Fitting a minibinder to the Veg protein

An aspartate sits in a short helix of the Veg protein from Streptococcaceae, placing a negative charge right beside a nonpolar patch of alanine, leucine and isoleucine. That surface was the target for a helical minibinder of 93 residues. The structures and binding effects described here came from structure prediction, so they are presumably sensible estimates, but none was measured.

The target sequence was: MDNQNQEIGKIVDIREKVQAHLGETIEITSQFGRKRENRHKVNLIEAYATHFIIENIPARGPKTTESYQYADILTQTILIHYPNA

The binder started as: SEEDEVDDIYEFFKQPGPLDKEEVLKKLRRAGELIEKFREDDEAFRKLNSVMVNAVLRYPNDPEILEILRKNAHKLNEAARELLEDHFKRLEQ

Here is the predicted structure of the unmutated complex.
Amino acid sequence: MDNQNQEIGKIVDIREKVQAHLGETIEITSQFGRKRENRHKVNLIEAYATHFIIENIPARGPKTTESYQYADILTQTILIHYPNA
Amino acid sequence: SEEDEVDDIYEFFKQPGPLDKEEVLKKLRRAGELIEKFREDDEAFRKLNSVMVNAVLRYPNDPEILEILRKNAHKLNEAARELLEDHFKRLEQ
């Protein structure tokens, strides 16, 4: 057996949590320096090996999508607030 | 500007699918050069940390990538540094 298939453990935990909420509406907070905390709801629509896709839910206008990396959660570039957590 | 350069590097590593390896190496080396300059700019620093973590996720066994990450791991925040160091230790086994 090739043990090189094991993945980096903290990212695996983060990815599994994201995958468990696939298809749900979650809240995210952007942690960018000049902006104060911007917590808002998004739809978690797709999850891939190193990144996931959210869909913004604007009050008006078309929905837009954004890509984020699991690394962004680890480094707190983005915070995810899961429901019932 | 160097701030724009940080954003360009960050967005490059966010792209889905395979990345051009020469560009990966070039941008990762540059990220390592920029980390200390942006240590007190929370946004830029977090982006550079995310780039380093993404690089090990995409290329966990690439010796050229790992060399760059080893040189720069001490510059990163605790979470990113711990992740990289745990990975390096695993590779020693």

In the starting model, binder Tyr10 and Ser50 both hydrogen-bonded to that aspartate, target Asp72. Binder Val53 and Leu57 in helix 3, with Ala79 and Leu83 in helix 5, covered the patch formed by target Ile8, Ile11, Ala71 and Leu74. Each candidate was made by substitution in the best binder so far, the parent, and compared with it.

The first candidate was p.Lys14Val/p.Glu43Asp/p.Ala79Ser. Lys14, in binder helix 1, had bonded to the backbone of target Ser67 and leaned on target Gln69, while Glu43 lay against target Phe32 and Ala79 against target Leu74. Predicted affinity fell. No reliable bound arrangement emerged, and with three contact sites changed together, the loss could not be assigned to any one.

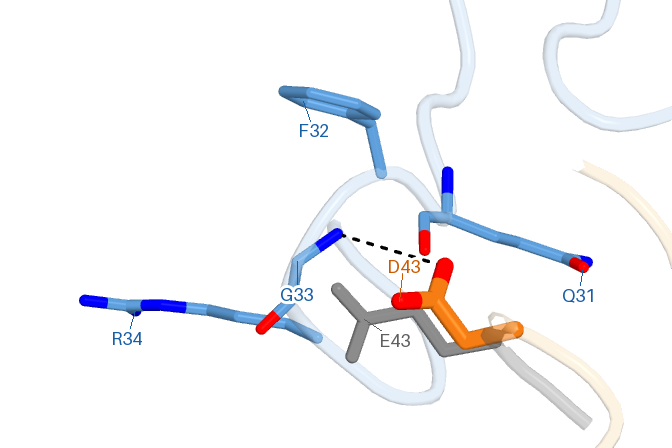
The p.Glu43Asp substitution, with the old side chain in gray, the new one in orange, and target Gln31, Phe32, Gly33 and Arg34 in blue. Throughout, dashed lines are the polar contacts of just the one model drawn; the text counts only contacts that most of the models share.

Next, p.Arg46Glu reversed the charge of a helix 3 residue that hydrogen-bonded to target Gln31. Predicted affinity decreased, and the binder could not be placed with confidence. A carboxylate may be unwelcome on a helix that also faces target Asp72.

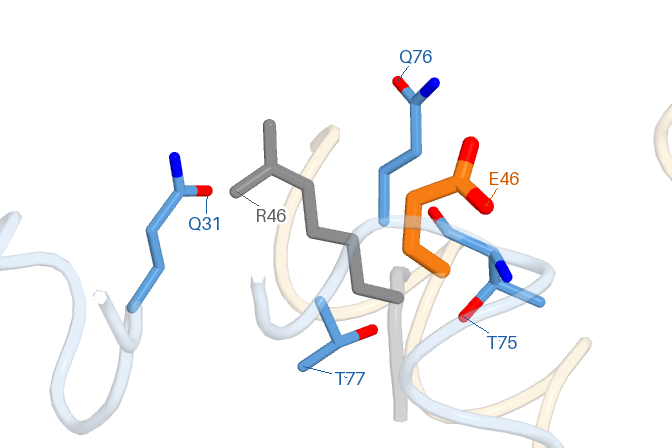
Binder p.Arg46Glu beside target Gln31, Thr75, Gln76 and Thr77.

One helical turn along, p.Asn49Lys replaced an asparagine that rested on target Thr75. The result was a fall in predicted affinity, so the starting design remained the parent. The complex was too uncertain to read, but a long, charged side chain may fit poorly against that threonine.

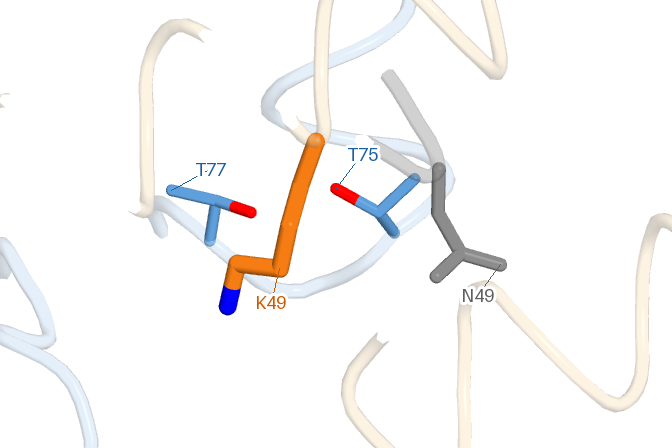
Binder p.Asn49Lys with target Thr75 and Thr77.

The candidate p.Glu43Ala/p.Asn77Gln shortened the glutamate lying on target Phe32 and lengthened a loop asparagine that only grazed target Thr75. Predicted affinity rose sharply, and this became the parent. Binder Ala43 now sat against target Gln31, while binder Gln77 lay on target Thr75 and hydrogen-bonded to its backbone. Binder Arg46 also settled against target Gln76 and Thr77. Glutamine's extra methylene plausibly brought its amide within reach, and alanine may have let helix 3 seat better, although neither substitution was tested alone.

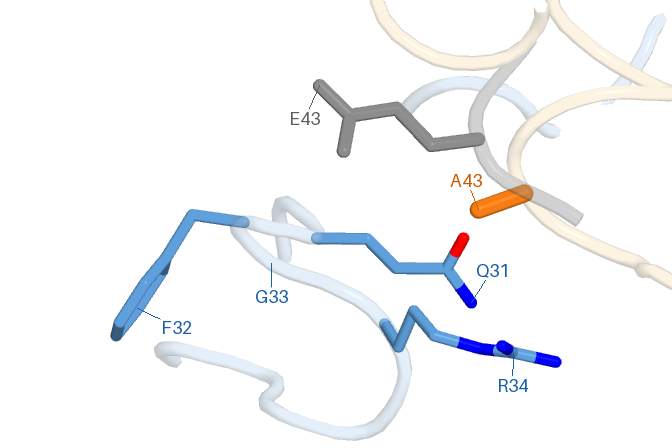
The p.Glu43Ala substitution near target Gln31, Phe32, Gly33 and Arg34.

In helix 5 came p.Ala80Met/p.Glu82Tyr/p.Asp86Arg. Ala80 had brushed target Leu74, and Asp86 target Glu7. Glu82, originally salt-bridged to target Lys10, had no lasting partner in this parent. There was a large decrease in predicted affinity. Three bulkier side chains might have crowded the interface or disturbed the binder's fold, but no trustworthy complex was available to show it.

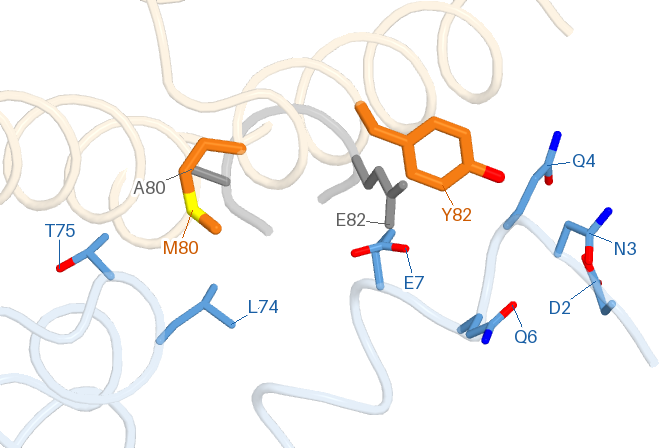
Binder p.Ala80Met and p.Glu82Tyr, with target residues including Gln6, Glu7, Leu74 and Thr75.

Another candidate combined p.Ala43Glu/p.Ser50Arg/p.Glu82Asp. Ala43 had touched target Gln31, Ser50 had hydrogen-bonded to target Asp72, Thr75 and Thr77, and Glu82 had held no steady contact. Predicted affinity fell steeply, leaving the binding geometry unresolved. Arginine might seem a natural partner for aspartate, yet it probably could not fit where serine had. Restoring glutamate at binder position 43 may also have contributed.

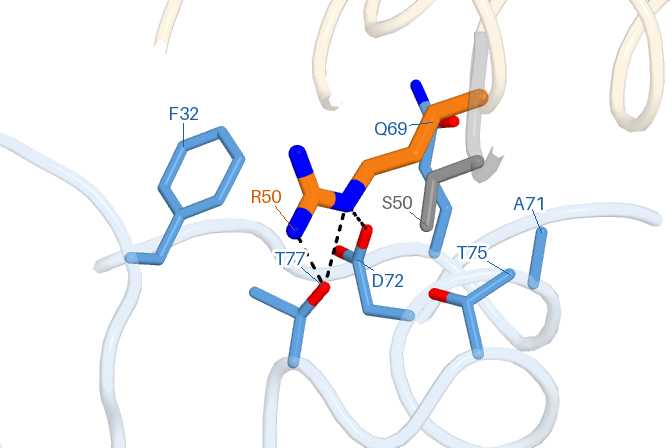
The p.Ser50Arg substitution among target Phe32, Gln69, Ala71, Asp72, Thr75 and Thr77.

With p.Val53Phe/p.Asp86Lys, the changes involved the valine seated on target Ala71 and Leu74 and the aspartate skimming target Glu7. Predicted affinity decreased greatly. Phe53 kept the valine's partners and reached target Ile11, Lys86 lay against target Glu7, and binder Lys14 picked up target Tyr68. However, binder Ala79 lost target Leu74, and binder Leu83 lost target Ile11. The ring may have made its new contact by pushing helix 5 away from the patch.

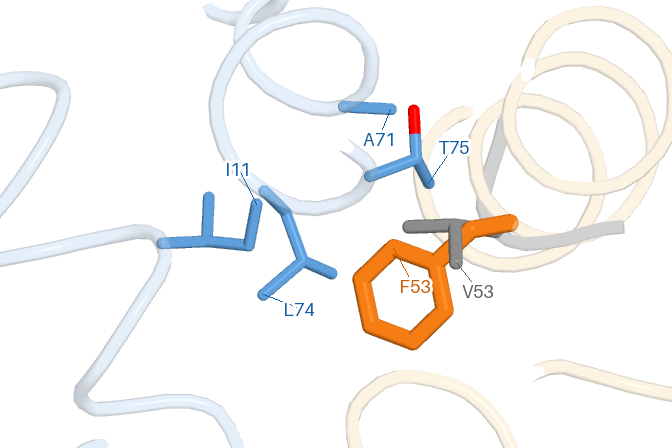
Binder p.Val53Phe with target Ile11, Ala71, Leu74 and Thr75.

The pair p.Tyr10Gln/p.Val53Leu changed that same valine, along with the tyrosine that bonded to target Asp72 and rested against both it and target Thr77. Predicted affinity fell a long way, and the model found no convincing placement. Even leucine may be too large at binder position 53, though losing the tyrosine could equally account for the result.

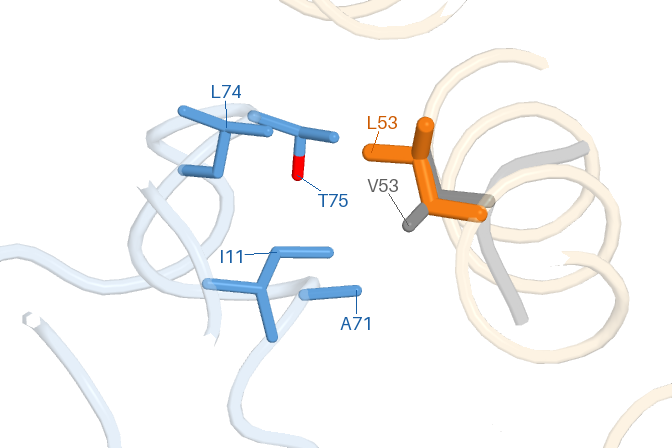
Binder p.Val53Leu with target Ile11, Ala71, Leu74 and Thr75.

Then came p.Glu3Ile/p.Tyr10Ile/p.Arg46Leu. In the parent, Glu3 formed a salt bridge with target Arg34, Tyr10 bonded to target Asp72, and Arg46 lay along target Gln76 and Thr77, bonding to the latter through its own backbone. A large fall in predicted affinity followed. Neither isoleucine held a lasting contact, Leu46 retained only target Thr77, and binder Leu83 lost target Ile11. Hydrocarbon side chains cannot supply a salt bridge or a hydrogen bond, which probably explained part of the combined cost.

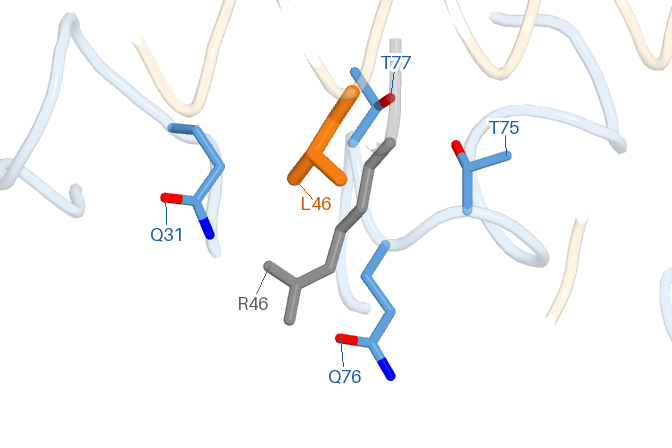
The p.Arg46Leu substitution beside target Gln31, Thr75, Gln76 and Thr77.

On its own, p.Arg46Tyr put a ring in place of the arginine on target Gln76 and Thr77. Predicted affinity decreased. Tyr46 preserved those contacts and the backbone bond, and even added target Gln31, so the contacts did not explain the loss. Taken with the glutamate and leucine candidates, it suggested a preference for a flexible, positive side chain.

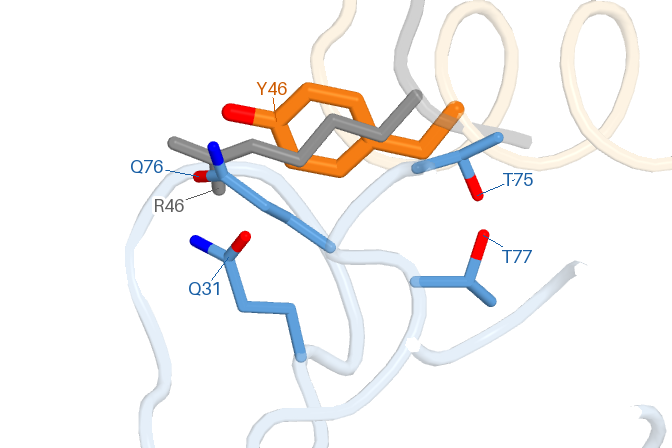
The p.Arg46Tyr substitution beside target Gln31, Thr75, Gln76 and Thr77.

Three helix 3 positions changed in p.Arg46Lys/p.Asn49Ser/p.Asn54His. Arg46 had lain on target Gln76 and Thr77, Asn49 had touched target Thr75, and Asn54 had hydrogen-bonded to target Gln69. Predicted affinity increased, and all three were carried forward. Lys46 kept the arginine's contacts, Ser49 scarcely reached target Thr75, and His54 rested against target Thr50 and Gln69. Binder Ser50 exchanged its bonds to target Thr75 and Thr77 for bonds to the backbone of target Ala71 and Asp72, and the backbone of binder Phe13 bonded to target Gln69. The helix seemed to have reseated while keeping its charge, though no single substitution could be credited.

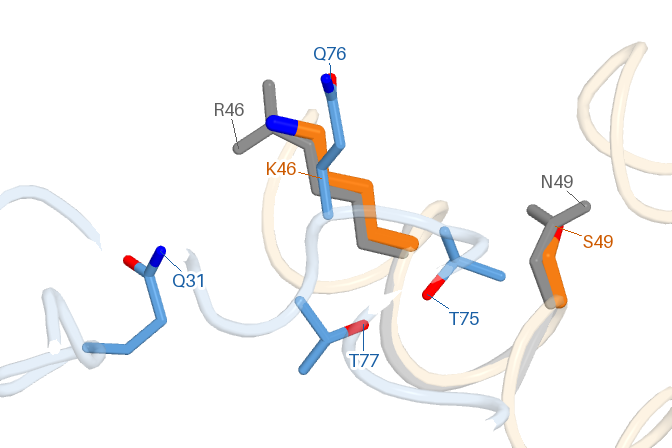
Binder p.Arg46Lys and p.Asn49Ser with target Gln31, Thr75, Gln76 and Thr77.

The new parent received p.Gln77Arg/p.Ala79Tyr/p.Arg90Glu. Gln77 had bonded to the backbone of target Thr75, Ala79 had sat on target Leu74, and Arg90 had made only glancing contact with target Gln6 and Ile8. For this candidate, predicted affinity fell. Arg77 found no stable partner, Tyr79 merely brushed target Lys10 and Leu74, and Glu90 grazed target Asn5 and Gln6. Binder Ser49 gained contact with target Thr75, but binder Ser50 let go of target Ala71. Losing the loop's hydrogen bond and the alanine's close fit were both plausible causes.

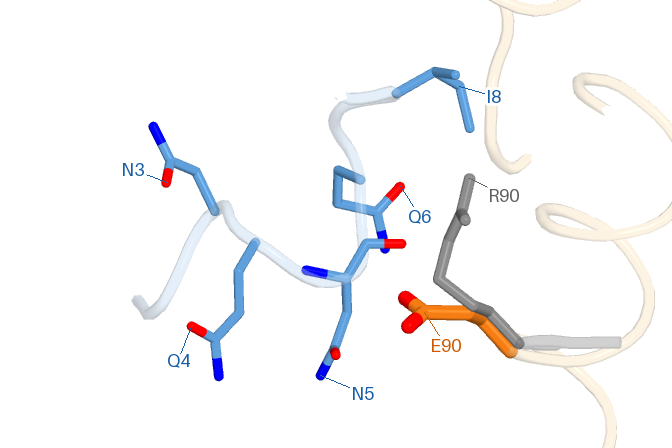
Binder p.Arg90Glu near target Asn3, Gln4, Asn5, Gln6 and Ile8.

The single substitution p.Arg58Met replaced a helix 3 arginine that only just reached target Thr50. Predicted affinity rose, making this the parent. Met58 had no persistent target contact, so the contacts offered no explanation. Removing a charge at the rim, or improving the binder's own packing, may have helped.

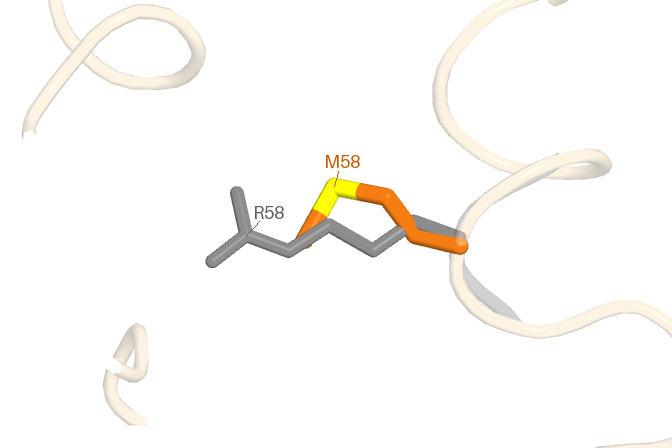
The p.Arg58Met substitution, with no target residue near enough to be drawn.

In p.Glu22Lys/p.Glu78Pro, glutamates in helices 2 and 5 were replaced, neither in regular contact with the target. Predicted affinity was essentially unchanged, and the parent was kept. The new residues also stayed clear of the target, which may be why even a charge reversal and a proline were tolerated.

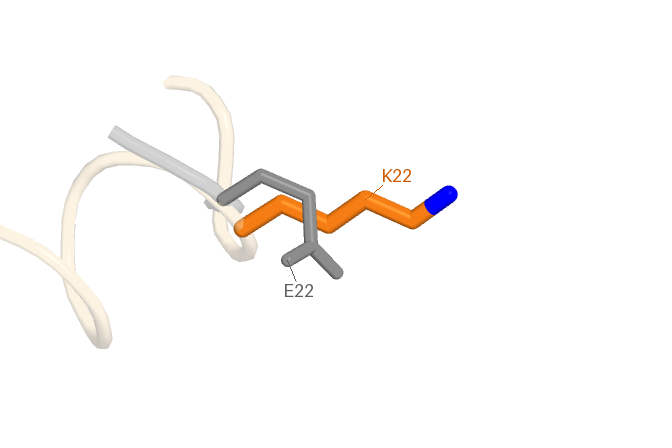
Binder p.Glu22Lys, with no target residue within drawing range.

The candidate p.Leu66Ile altered a helix 4 leucine that had no steady partner on the target. Predicted affinity held about level, and the substitution was not retained. Ile66 likewise stayed off the target, although binder Lys14 gained a contact with target Ser67. A conservative exchange outside the interface presumably mattered little.

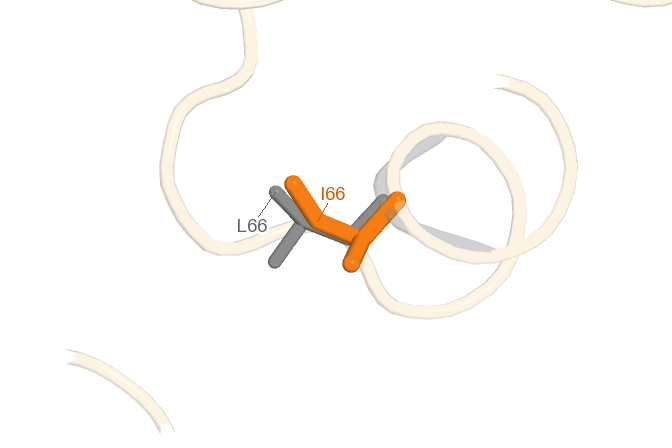
Binder p.Leu66Ile, with no target residue close enough to appear.

Back in helix 3, p.Ser50Thr/p.His54Tyr enlarged two residues. Ser50 had bonded to target Asp72 and to the backbone of target Ala71 and Asp72, while His54 in this parent both touched and hydrogen-bonded to target Gln69. Predicted affinity decreased sharply. Thr50 still touched target Ala71 and Asp72 but bonded to target Thr75 and Thr77 instead. Tyr54 lay on target Gln69 and Ala71 and bonded to target Asp72. Elsewhere, binder Tyr10 no longer pressed against that aspartate, and binder Lys14 and Lys46 lost their bonds to target Ser67 and Thr77, respectively. Extra bulk at either position may have shifted the whole interface.

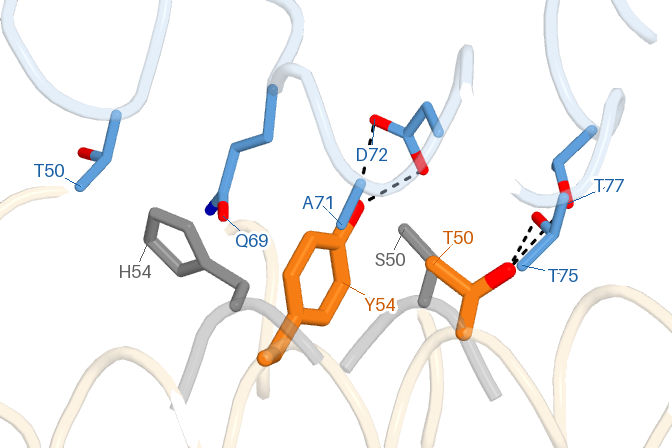
Binder p.Ser50Thr and p.His54Tyr among target Thr50, Gln69, Ala71, Asp72, Thr75 and Thr77.

The best design overall therefore carried p.Glu43Ala/p.Arg46Lys/p.Asn49Ser/p.Asn54His/p.Arg58Met/p.Asn77Gln. Its interface was modelled with confidence, and its predicted affinity was far above that of the start.

Its sequence was: SEEDEVDDIYEFFKQPGPLDKEEVLKKLRRAGELIEKFREDDAAFKKLSSVMVHAVLMYPNDPEILEILRKNAHKLQEAARELLEDHFKRLEQ

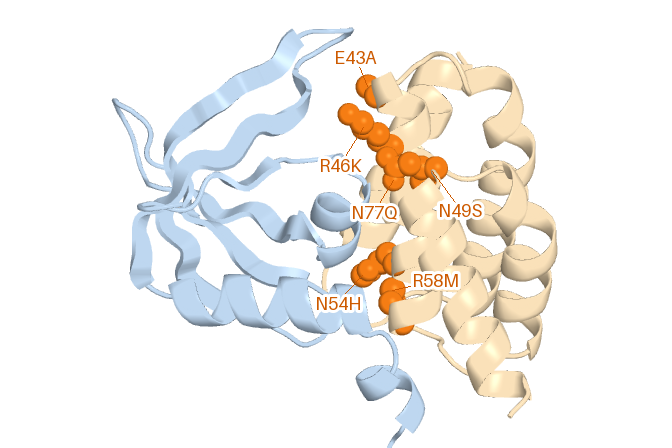
The whole final complex, with the target in pale blue, the binder in pale orange, and side chains that differ from the start as orange spheres.

What, then, did this target want from a binder? The predictions favored a closely fitted nonpolar face, with binder Val53, Leu57, Ala79 and Leu83 covering target Ile8, Ile11, Ala71 and Leu74. Beside it, they favored hydroxyl groups for target Asp72, one on the ring of binder Tyr10 and one on the compact binder Ser50. Along target Thr75 to Thr77, the preferred binder had a flexible, positive residue at 46, a small polar one at 49 and glutamine at 77. Binder Ala43 met target Gln31, binder His54 met target Gln69, and binder Glu3 and Lys14 held target Arg34 and the backbone of target Ser67. Methionine was preferred to arginine at binder position 58, without a direct contact.

The predictions argued against added bulk at binder positions 50, 53 and 79, lysine at 49, loss of the positive charge at 46, and replacement of Tyr10 or Gln77, although many of these lessons rested on combined substitutions. Above all, they favored preserving the existing fit, since larger side chains repeatedly found new contacts in candidates whose predicted affinity fell.